# Design review: an antibody Fv against Bacteroidota ribonuclease Z

Target, ribonuclease Z: MKVTTKGHTIIIKDTEGNIVAFLEKINNQYNSFKEHNLILDISHDKSVDVKSITIFSDLAKKHKKEKKSLVLVAQDIDYNKVPASIIVVPTQLEAHDMIEMDEIERDLGF

Starting Fv: VH: QVQLQESGAGLVKPSETLSLTCGVAGGSLRGYSWSWIRQPPGKGLEWIGEIFNARHTNYNPSLKSRVTISVDTSKSQFSLKLSSVTAADTAVYYCARDDNPYDDIYFFDYWGQGTLVTVSS VL: DIQMTQSPSILSASVGDRVTITCRASQSTDTSKAWYQQKPGKAPTLVIYDDTTLYSGVPSRFSGTESGTEFTLTISSLQPDDFATYYCQQNLIFTITFGQGTKLEIK

Backbone model:
């Protein structure tokens, strides 16, 4: 797992290709992350699909209650079938764009 | 490639505000992280803070109450204000860029040449 | 409060020597590390980034390691151009820390 920070966003990358272990590490450290926007980059996990990313649903809902954004980065996934609680985009650049849009919407009261 | 140049007053009185500007040539301010780093004479480097994507700031916790970093995208400049200065704030001040807007790796590949600011009573 | 301890503070060596500079963090972090070279009156220049990757144009006699709380810079055969001050860098959550520096001097 690699952690970096840019702006108000923490970027957490799964370097080992095991999203279950990755999510567990994030949950164990969640108090360090809860007040910031999160990009969770799981693009290196070869087994990721719509069913497997649902393990992030509880985290995504929890983070939304903190009034912060959480965006997954994953490729080769059917984005139209992803649950509404999960925001997933193909690249970190798109994830930063989604977070900026979410912050503008929160500032305007949407 | 990208060139960075610090400018501002080299002498500041105690209790006043230190104000510096970094001019950026040959590149865009958006999509990058831009930092101020200082070095007291004969001492090590201290990170002051950053601005990311022309909007989001982070400051060194030891300086946070006195630091403001801002950007003027129309002039390709970003600036440092450090309030309530003392002799301990005498240093060479550098501006620097993180060259990796699309990767989770953080390092400073471009630095200005530095400018000495002396706080003198 | 994660502290960086860089050692030695001053290293005296001769041309051709193998030298190693060490930075030790008080806690392990899941972050990338970097090394900078600084000559008198000049800005720092990047040597190593992402723990062990040589920056473009840096001679292959420079190398880096990373293990837990410890990371190192090694110069395998010291050249006259290598006498400088070296700094390690560690990224923390929304903050960046540098080591105190190692002045590499001619013996």
């Amino acid at each position: 797992m690699k952690v970096t920070t840019k702006g108000h966003t923490i970027i957490i990358k799964d370097t080992e290709g095991n999203i279950v272990a990755f999510l567990e590490k994030i949950n164990n450290q969640y108090n360090s992350f809860k007040e910031h926007n999160l990009i969770l980059d799981i693009s290196h996990d070869k087994s990721v699909d719509v069913k497997s990313i649902t393990i992030f649903s509880d985290l995504a809902k929890k983070h939304k209650k903190e009034k912060k954004s959480l965006v997954l980065v994953a490729q080769d996934i059917d984005y139209n079938k992803v649950p509404a609680s999960i925001i997933v985009v193909p690249t970190q650049l798109e994830a930063h764009d989604m977070i900026e849009m979410d912050e503008i919407e929160r500032d305007l009261g949407f | 490639q990208v060139q960075l140049q610090e400018s501002g007053a080299g002498l500041v009185k105690p209790s006043e505000t230190l104000s510096l500007t970094c001019g950026v040539a040959g590149g865009s301010l958006r999509g990058y992280s831009w930092s101020w780093i200082r070095q007291p004479p004969g001492k090590g480097l201290e990170w002051i803070g950053e601005i990311f994507n022309a909007r989001h700031t982070n400051y060194n916790p030891s300086l946070k109450s006195r630091v403001t970093i801002s950007v003027d995208t129309s002039k390709s400049q970003f600036s440092l204000k450090l309030s309530s200065v003392t002799a301990a704030d005498t240093a060479v001040y550098y501006c620097a860029r993180d060259d990796n807007p699309y990767d989770d790796i953080y390092f400073f590949d471009y630095w200005g040449q530095g400018t000495l600011v002396t706080v003198s009573s | 409060d994660i502290q960086m301890t860089q050692s030695p503070s001053i290293l005296s060596a001769s041309v051709g020597d193998r030298v190693t500079i060490t930075c030790r963090a008080s806690q392990s972090t899941d972050t990338s590390k970097a090394w900078y070279q600084q000559k008198p009156g000049k800005a720092p220049t990047l040597v190593i980034y992402d723990d062990t990757t040589l920056y473009s144009g840096v001679p292959s006699r420079f190398s880096g390691t990373e293990s837990g709380t410890e990371f190192t810079l090694t110069i395998s055969s010291l050249q006259p151009d290598d006498f400088a001050t070296y700094y390690c860098q560690q990224n923390l959550i929304f903050t960046i820390t540098f080591g105190q520096g190692t002045k590499l001097e001619i013996k």

Numbering is sequential along each chain. Binder residues carry VH or VL, and all others belong to the target.

The site centres on the target's N-terminal strands, from M1 to K13, including the G7–H8 loop and the lysines K2, K6 and K13. Nearby, a helical surface presents L93, H96 and the acidic E100. In the starting design, VL meets the first strand and the loop, CDR-H3 reaches K6 and K13, and CDR-H2 spans loop and helix. Every structure and binding outcome here comes from prediction, with nothing measured.

## Trial 1: VL S32P

VL S32P, in CDR-L1, increases predicted affinity and gives the new parent. The serine only grazes K2, whereas the proline rests against T4. Proline restricts the backbone and may steady the loop beside the target strand. The gain comes despite VH D104 losing its packing against K13.

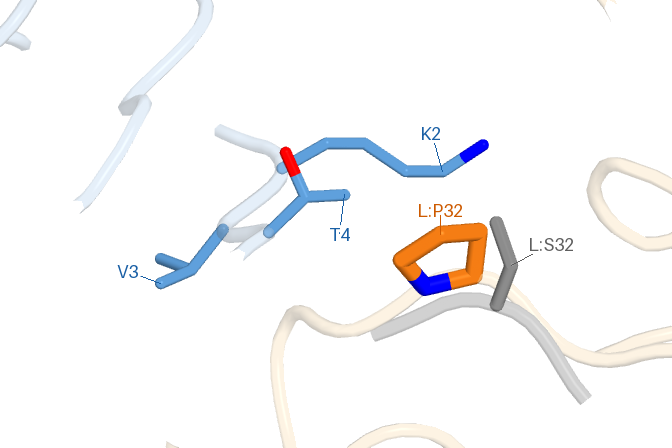
VL S32P is shown with the old side chain in gray, the new one in orange, and target K2, V3 and T4 in blue. These views use one predicted model apiece and draw its polar contacts as dashes; the text counts only contacts that most of the models share.

## Trial 2: VH H56E and D103S

With VH H56E in CDR-H2 and VH D103S in CDR-H3, predicted affinity increases, and both are kept. The glutamate lies against G7 and H8 as the histidine did, although it sits near the like charge of target E103. Next door, the VH T57 backbone gains a hydrogen bond to H8. VH S103 bonds to K6 through its backbone, where the parent's aspartate has no stable contact. Either mutation could supply the benefit.

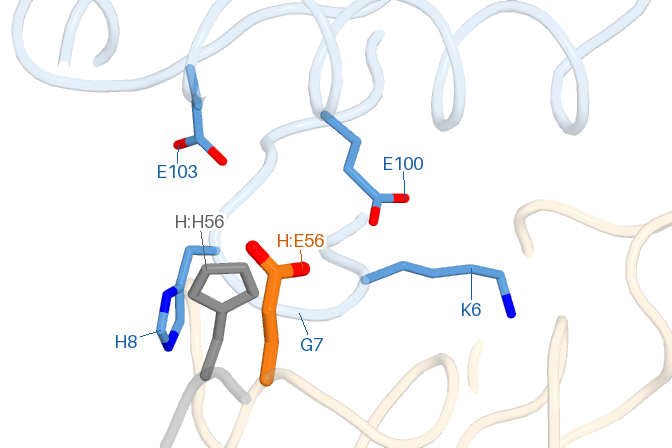
VH H56E is shown with target K6, G7, H8, E100 and E103.

## Trial 3: CDR-H3 and CDR-L3

Combining VH D98E, VH N100R, VH I105T and VL I93L increases predicted affinity, so all four join the parent. VH E98 keeps the salt bridge to K6, and VL L93 covers T5 and I10 as isoleucine did. VH position 100 has no lasting contact before or after, and VH T105 gives up a glancing touch on T4. The longer acid might reach K6 more comfortably, but these similar contacts do not explain the gain.

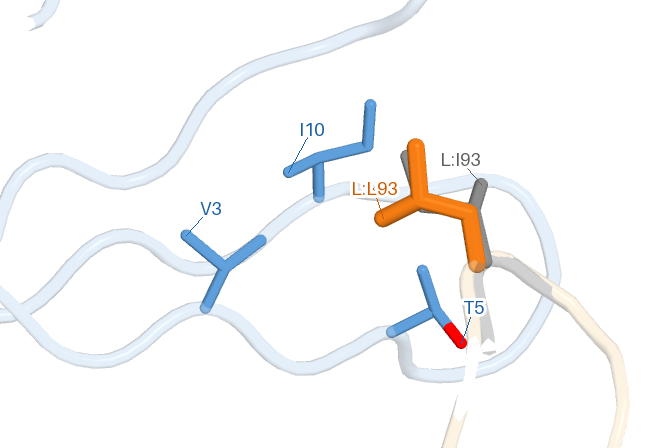
VL I93L is shown with target V3, T5 and I10.

## Trial 4: VH R30S and E56N

VH R30S in CDR-H1, paired with VH E56N, decreases predicted affinity sharply, and the parent stays. In the parent, VH R30 forms a salt bridge with target E100, while VH E56 lies on the loop and hydrogen-bonds to the H8 backbone. The variant cannot be placed reliably on the target, so its contacts are unknown. Removing the salt bridge may contribute, but neither mutation is tested alone.

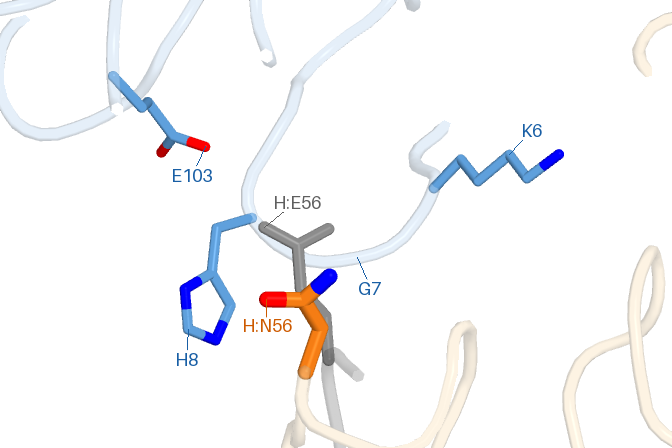
VH E56N is shown with target K6, G7, H8 and E103.

## Trial 5: VH W34L and F107Q

After VH W34L in CDR-H1 and VH F107Q in CDR-H3, predicted affinity increases, making this the parent. Neither position holds a target contact before or after, so replacing the aromatics probably acts indirectly, perhaps by letting the loops settle differently.

VH R55 gains a salt bridge to target E103. K6 now hydrogen-bonds to the VH T105 backbone, and to the side chain of VH S103 instead of its backbone. Packing is lost between VH D104 and Q92 and between VL P32 and T4.

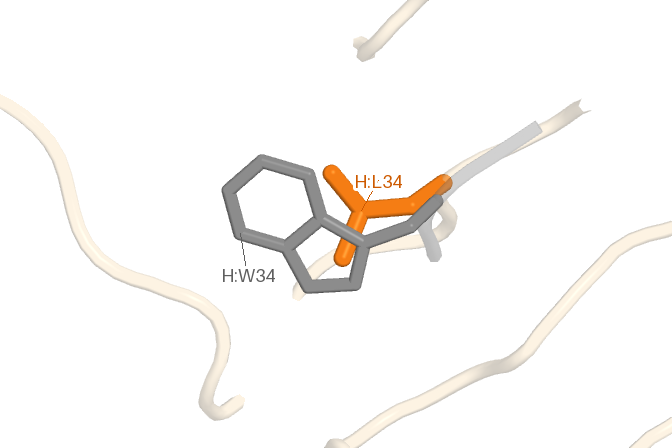
VH W34L is shown, with no target residue near enough to draw.

## Trial 6: CDR-H2, CDR-L1 and CDR-L3

VH E56S, VL P32S, VL L92I and VL I96V leave predicted affinity about the same and are not kept. VH S56 still sits on G7 and H8, without an acid near target E103. VL S32 only brushes K2 and V3 where proline packed against K2, and neither new CDR-L3 residue engages the target. Gains, including a VH E50 hydrogen bond to G7, may offset losses such as the salt bridge from VL D50 to K2.

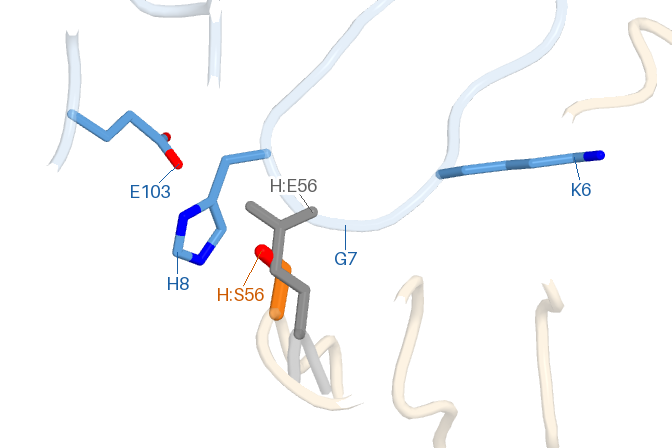
VH E56S is shown with target K6, G7, H8 and E103.

## Trial 7: VH F108L and VL N91D

With VH F108L in CDR-H3 and VL N91D in CDR-L3, predicted affinity holds level, and the parent stands. VH position 108 remains out of contact. Unlike the asparagine, VL D91 packs against T5 and hydrogen-bonds to its backbone and side chain. However, VL L93 leaves T5 and I10, and VL P32 loses its packing on K2, suggesting an even exchange.

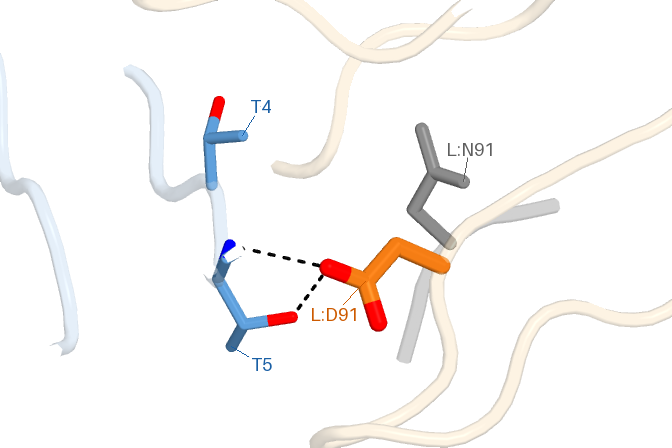
VL N91D is shown with target T4 and T5.

## Trial 8: CDR-H2, CDR-H3, CDR-L1 and CDR-L3

The set VH E56S, VH R100E, VL P32S and VL N91Q makes little difference to predicted affinity and is set aside. VH S56 packs against G7 but no longer H8, and VL S32 loosens the contact with K2. VL Q91 gains a hydrogen bond to the T5 backbone, while VL F94 loses its bond to T5 and VL L93 its packing. VH position 100 stays unengaged, which may be why reversing its charge is tolerated.

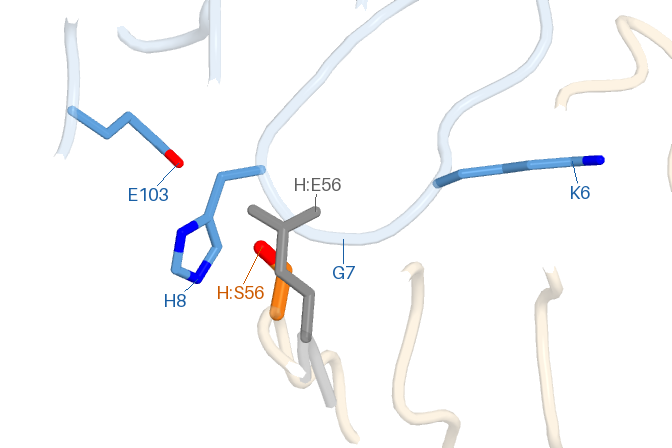
VH E56S appears beside target K6, G7, H8 and E103.

## Trial 9: VH E98L and VL D50E

VH E98L, together with VL D50E in CDR-L2, decreases predicted affinity, and both are discarded. Leucine cannot pair with the charge of K6 and scarcely reaches it, and the VH S103 hydrogen bond to K6 also disappears. VL E50 remains acidic but no longer bridges to K2. New packing of VH Y106 against K6 apparently cannot replace these polar contacts, though each mutation's share is unknown.

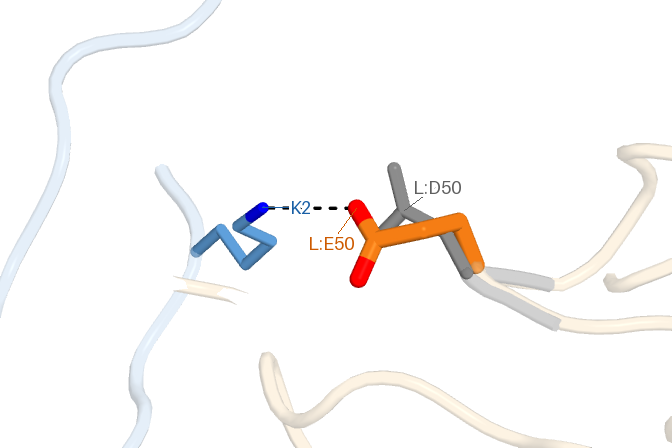
VL D50E is shown with target K2.

## Trial 10: VL N91D and I96V

Under VL N91D and VL I96V, predicted affinity is essentially unchanged, so the parent remains. Neither CDR-L3 position contacts the target consistently before or after, which suggests that the VL D91 bonds of trial 7 depend on context. The VL D50 backbone gains a hydrogen bond to K2 as VL P32 loses its packing there.

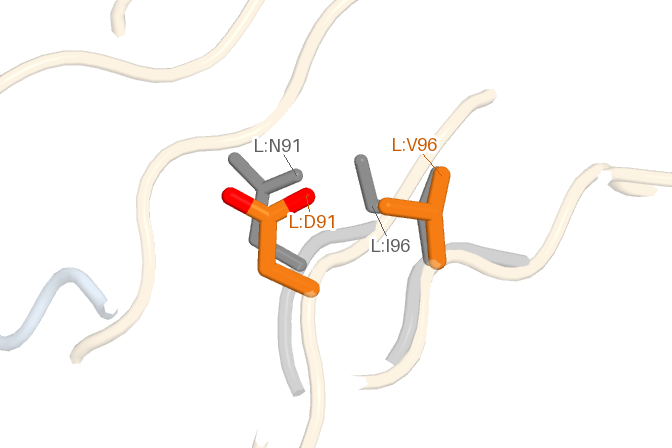
VL N91D and VL I96V are shown, with no target residue within drawing range.

## Trial 11: VL N91D and L92V

Pairing VL N91D with VL L92V leaves predicted affinity flat, and neither is adopted. VL D91 again hydrogen-bonds to the backbone and side chain of T5, while the shorter VL V92 loses a faint contact with that residue. Packing by VL P32 on K2 and VL L93 on I10 drops away. As in trial 7, new bonds to T5 come with lost packing nearby.

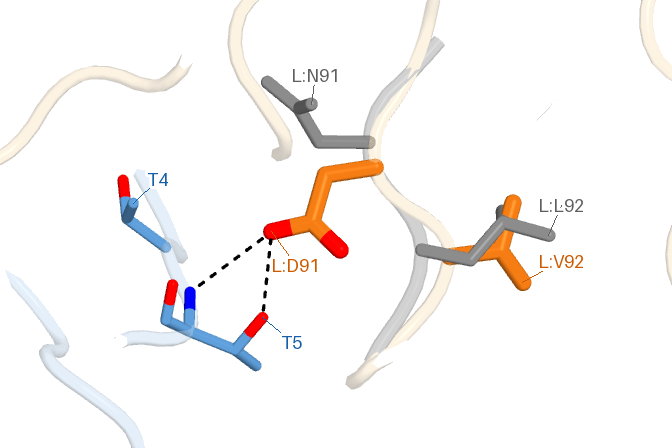
VL N91D and VL L92V are shown with target T4 and T5.

## Trial 12: CDR-H2, CDR-H3 and CDR-L2

VH N58T, VH T105Y, VH Y106L and VL D50E yield about the same predicted affinity as the parent, which is retained. VH T58 loses the hydrogen bond to the G7 backbone, but VH E50 gains one. VH Y105 preserves the bond to K6, plausibly because it uses the binder's backbone, and VH L106 packs against K6 where tyrosine only skimmed it. VL E50 switches its salt bridge from K2 to K13, while VL K33 comes near the like charge of K2.

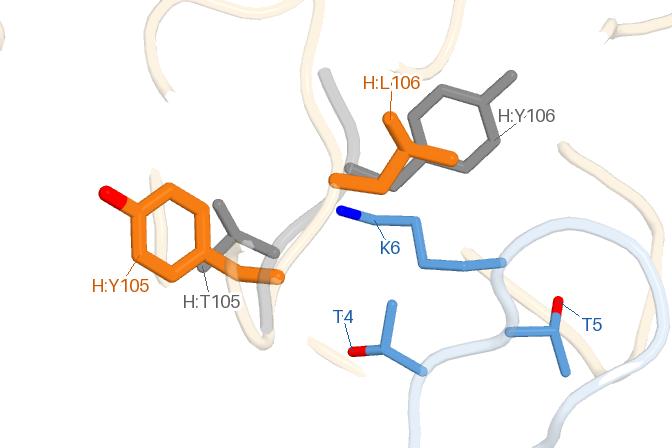
VH Y106L and VH T105Y are shown with target T4, T5 and K6.

## Trial 13: VH R30Y and S33R

The CDR-H1 mutations VH R30Y and VH S33R have no clear effect on predicted affinity and are dropped. Tyrosine replaces the salt bridge to target E100 with a hydrogen bond. Where serine only grazed K6, VH R33 bonds to the T5 backbone but brings positive charge near that lysine. VH F52 loses its packing on H96 and VH R55 its bridge to E103, so gains and losses may cancel.

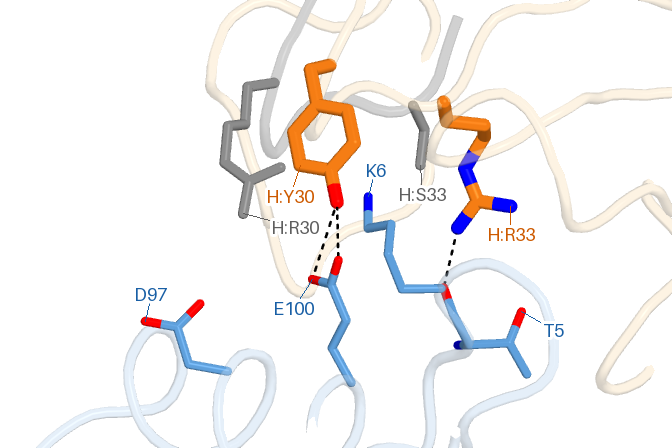
VH R30Y and VH S33R are shown with target T5, K6, D97 and E100.

## Trial 14: CDR-H3, CDR-L2 and CDR-L3

With VH D104I, VL D51R, VL L93S and VL F94W, predicted affinity decreases steeply, and none is kept. VH I104 rests on T4 but forfeits the K13 salt bridge and the backbone bond to T4. VL R51 puts a positive charge where an acid paired with K2. VL S93 loses the packing on T5 and I10, and VL W94 retains most of the phenylalanine's contacts but loses G7 and the backbone bond to T5. Removing acidic partners from two lysines is a plausible cause, but it cannot be separated from the CDR-L3 changes.

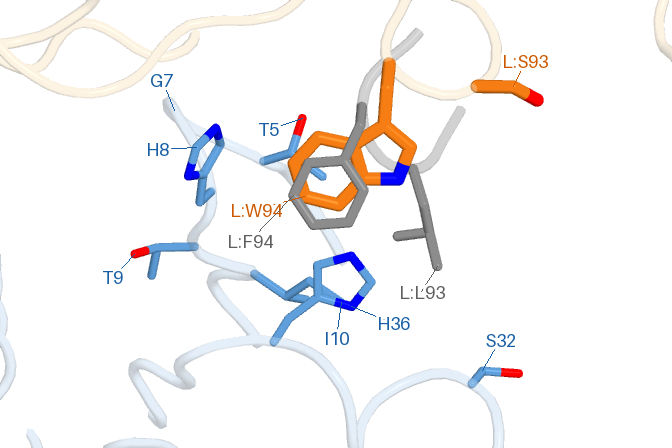
VL F94W and VL L93S are shown with target T5, G7, H8, T9, I10, S32 and H36.

## Trial 15: VH R30L and S33D

VH R30L and VH S33D keep predicted affinity roughly where it is, and the parent continues. Leucine gives up the salt bridge to target E100. VH D33 turns a marginal contact with K6 into a salt bridge and also bonds to the G7 backbone. As in trial 13, CDR-H2 loses contacts with H96 and E103, so the design appears to trade contact with the helix for contact with the strand and loop.

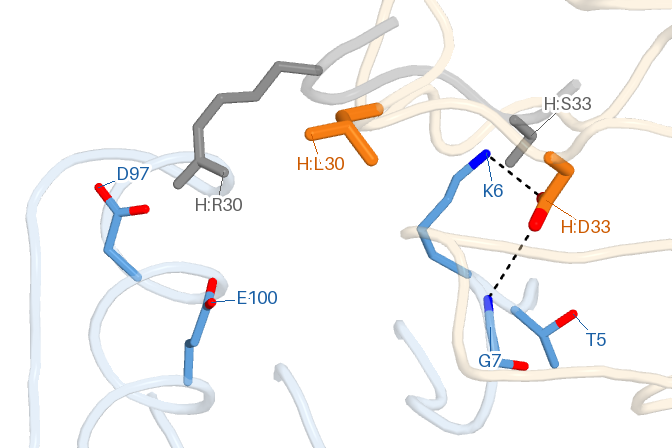
VH S33D and VH R30L are shown with target T5, K6, G7, D97 and E100.

## Trial 16: VH E50Y and E98L

VH E50Y in CDR-H2, combined with VH E98L, brings a large decrease in predicted affinity and is rejected. The tyrosine hydrogen-bonds to the backbone of G7, which glutamate hardly touched. K6, however, again loses its salt bridge and its bond to VH S103. VH D104 also releases its bond to T4 and bridges to K2 in place of VL D51. Both trials containing VH E98L fare worse, which points to the value of that acid without isolating it.

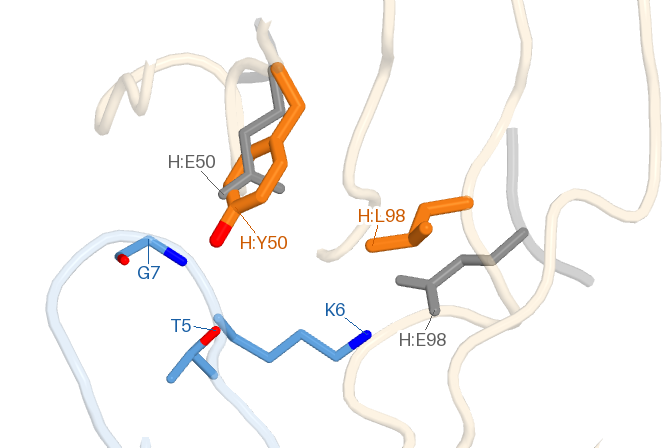
VH E50Y and VH E98L are shown with target T5, K6 and G7.

## Trial 17: VH D104E and VL L93R

Following VH D104E and VL L93R, predicted affinity stays about level, and the parent is unchanged. The longer acid keeps its packing and salt bridge with K13 and avoids target D41, but loses the backbone bond to T4. VL R93 gives up T5 and I10, and VL F94 loses its bond to T5. New contacts with T4 from VL P32 and VL N91 may compensate.

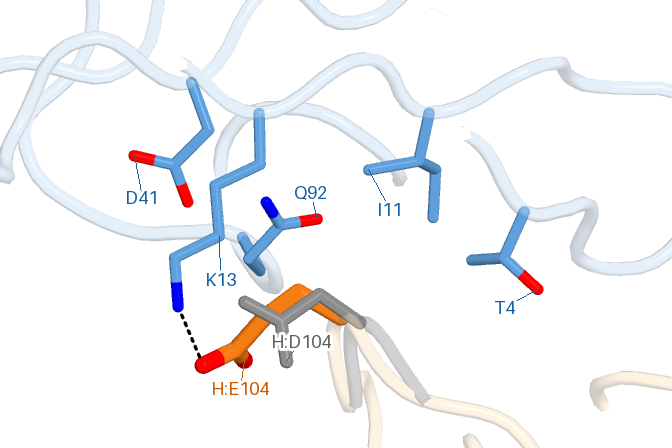
VH D104E is shown with target T4, I11, K13, D41 and Q92.

## The final design

The best design is the one made in trial 5, with predicted affinity far above the start and a confidently modelled interface. It carries W34L, H56E, D98E, N100R, D103S, I105T and F107Q in VH, and S32P and I93L in VL.

Final Fv: VH: QVQLQESGAGLVKPSETLSLTCGVAGGSLRGYSLSWIRQPPGKGLEWIGEIFNARETNYNPSLKSRVTISVDTSKSQFSLKLSSVTAADTAVYYCAREDRPYSDTYQFDYWGQGTLVTVSS VL: DIQMTQSPSILSASVGDRVTITCRASQSTDTPKAWYQQKPGKAPTLVIYDDTTLYSGVPSRFSGTESGTEFTLTISSLQPDDFATYYCQQNLLFTITFGQGTKLEIK

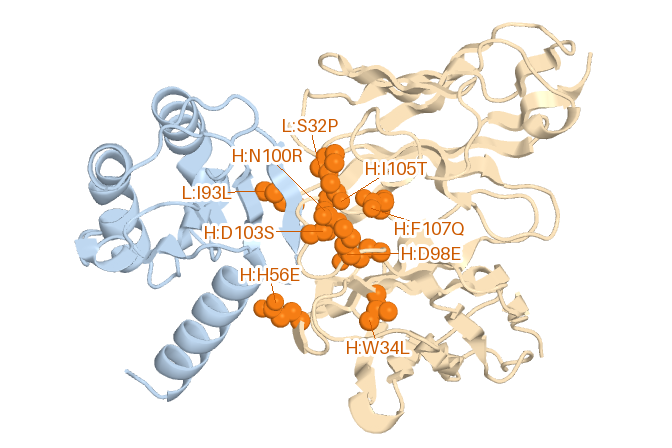
The final complex is shown with the target in pale blue, the binder in pale orange, and side chains that differ from the start as orange spheres.

## What this target wants

The predictions favor acids facing the strand lysines: VH E98 for K6, aspartate or glutamate at VH 104 for K13, and VL D50 and VL D51 for K2. The helix suits the opposite charge, with VH R30 and VH R55 pairing with target E100, and VH R55 also with E103.

Nonpolar side chains fill in around these pairs. VH F52 covers K6, G7 and H96, VH Y102 covers target L93 and H96, and VL F94 spans T5, the loop, I10 and H36. Proline at VL 32 is the only substitution shown to raise predicted affinity alone, although serine is tolerated in some combinations. Backbone hydrogen bonds from VL D30, VL F94, VH T57, VH D104 and VH T105 hold the stretch from V3 to H8, so loop shape probably matters too.

The predictions argue against hydrophobic replacements for the acids at VH 98 and VH 104, a positive charge at VL 51, and VH R30S combined with VH E56N, though each warning rests on grouped mutations. Extra hydrogen bonds from VL 91 or VH 33 come with losses nearby and no net gain. The favored binder keeps an acidic partner on each of the three lysines while preserving the packing around them.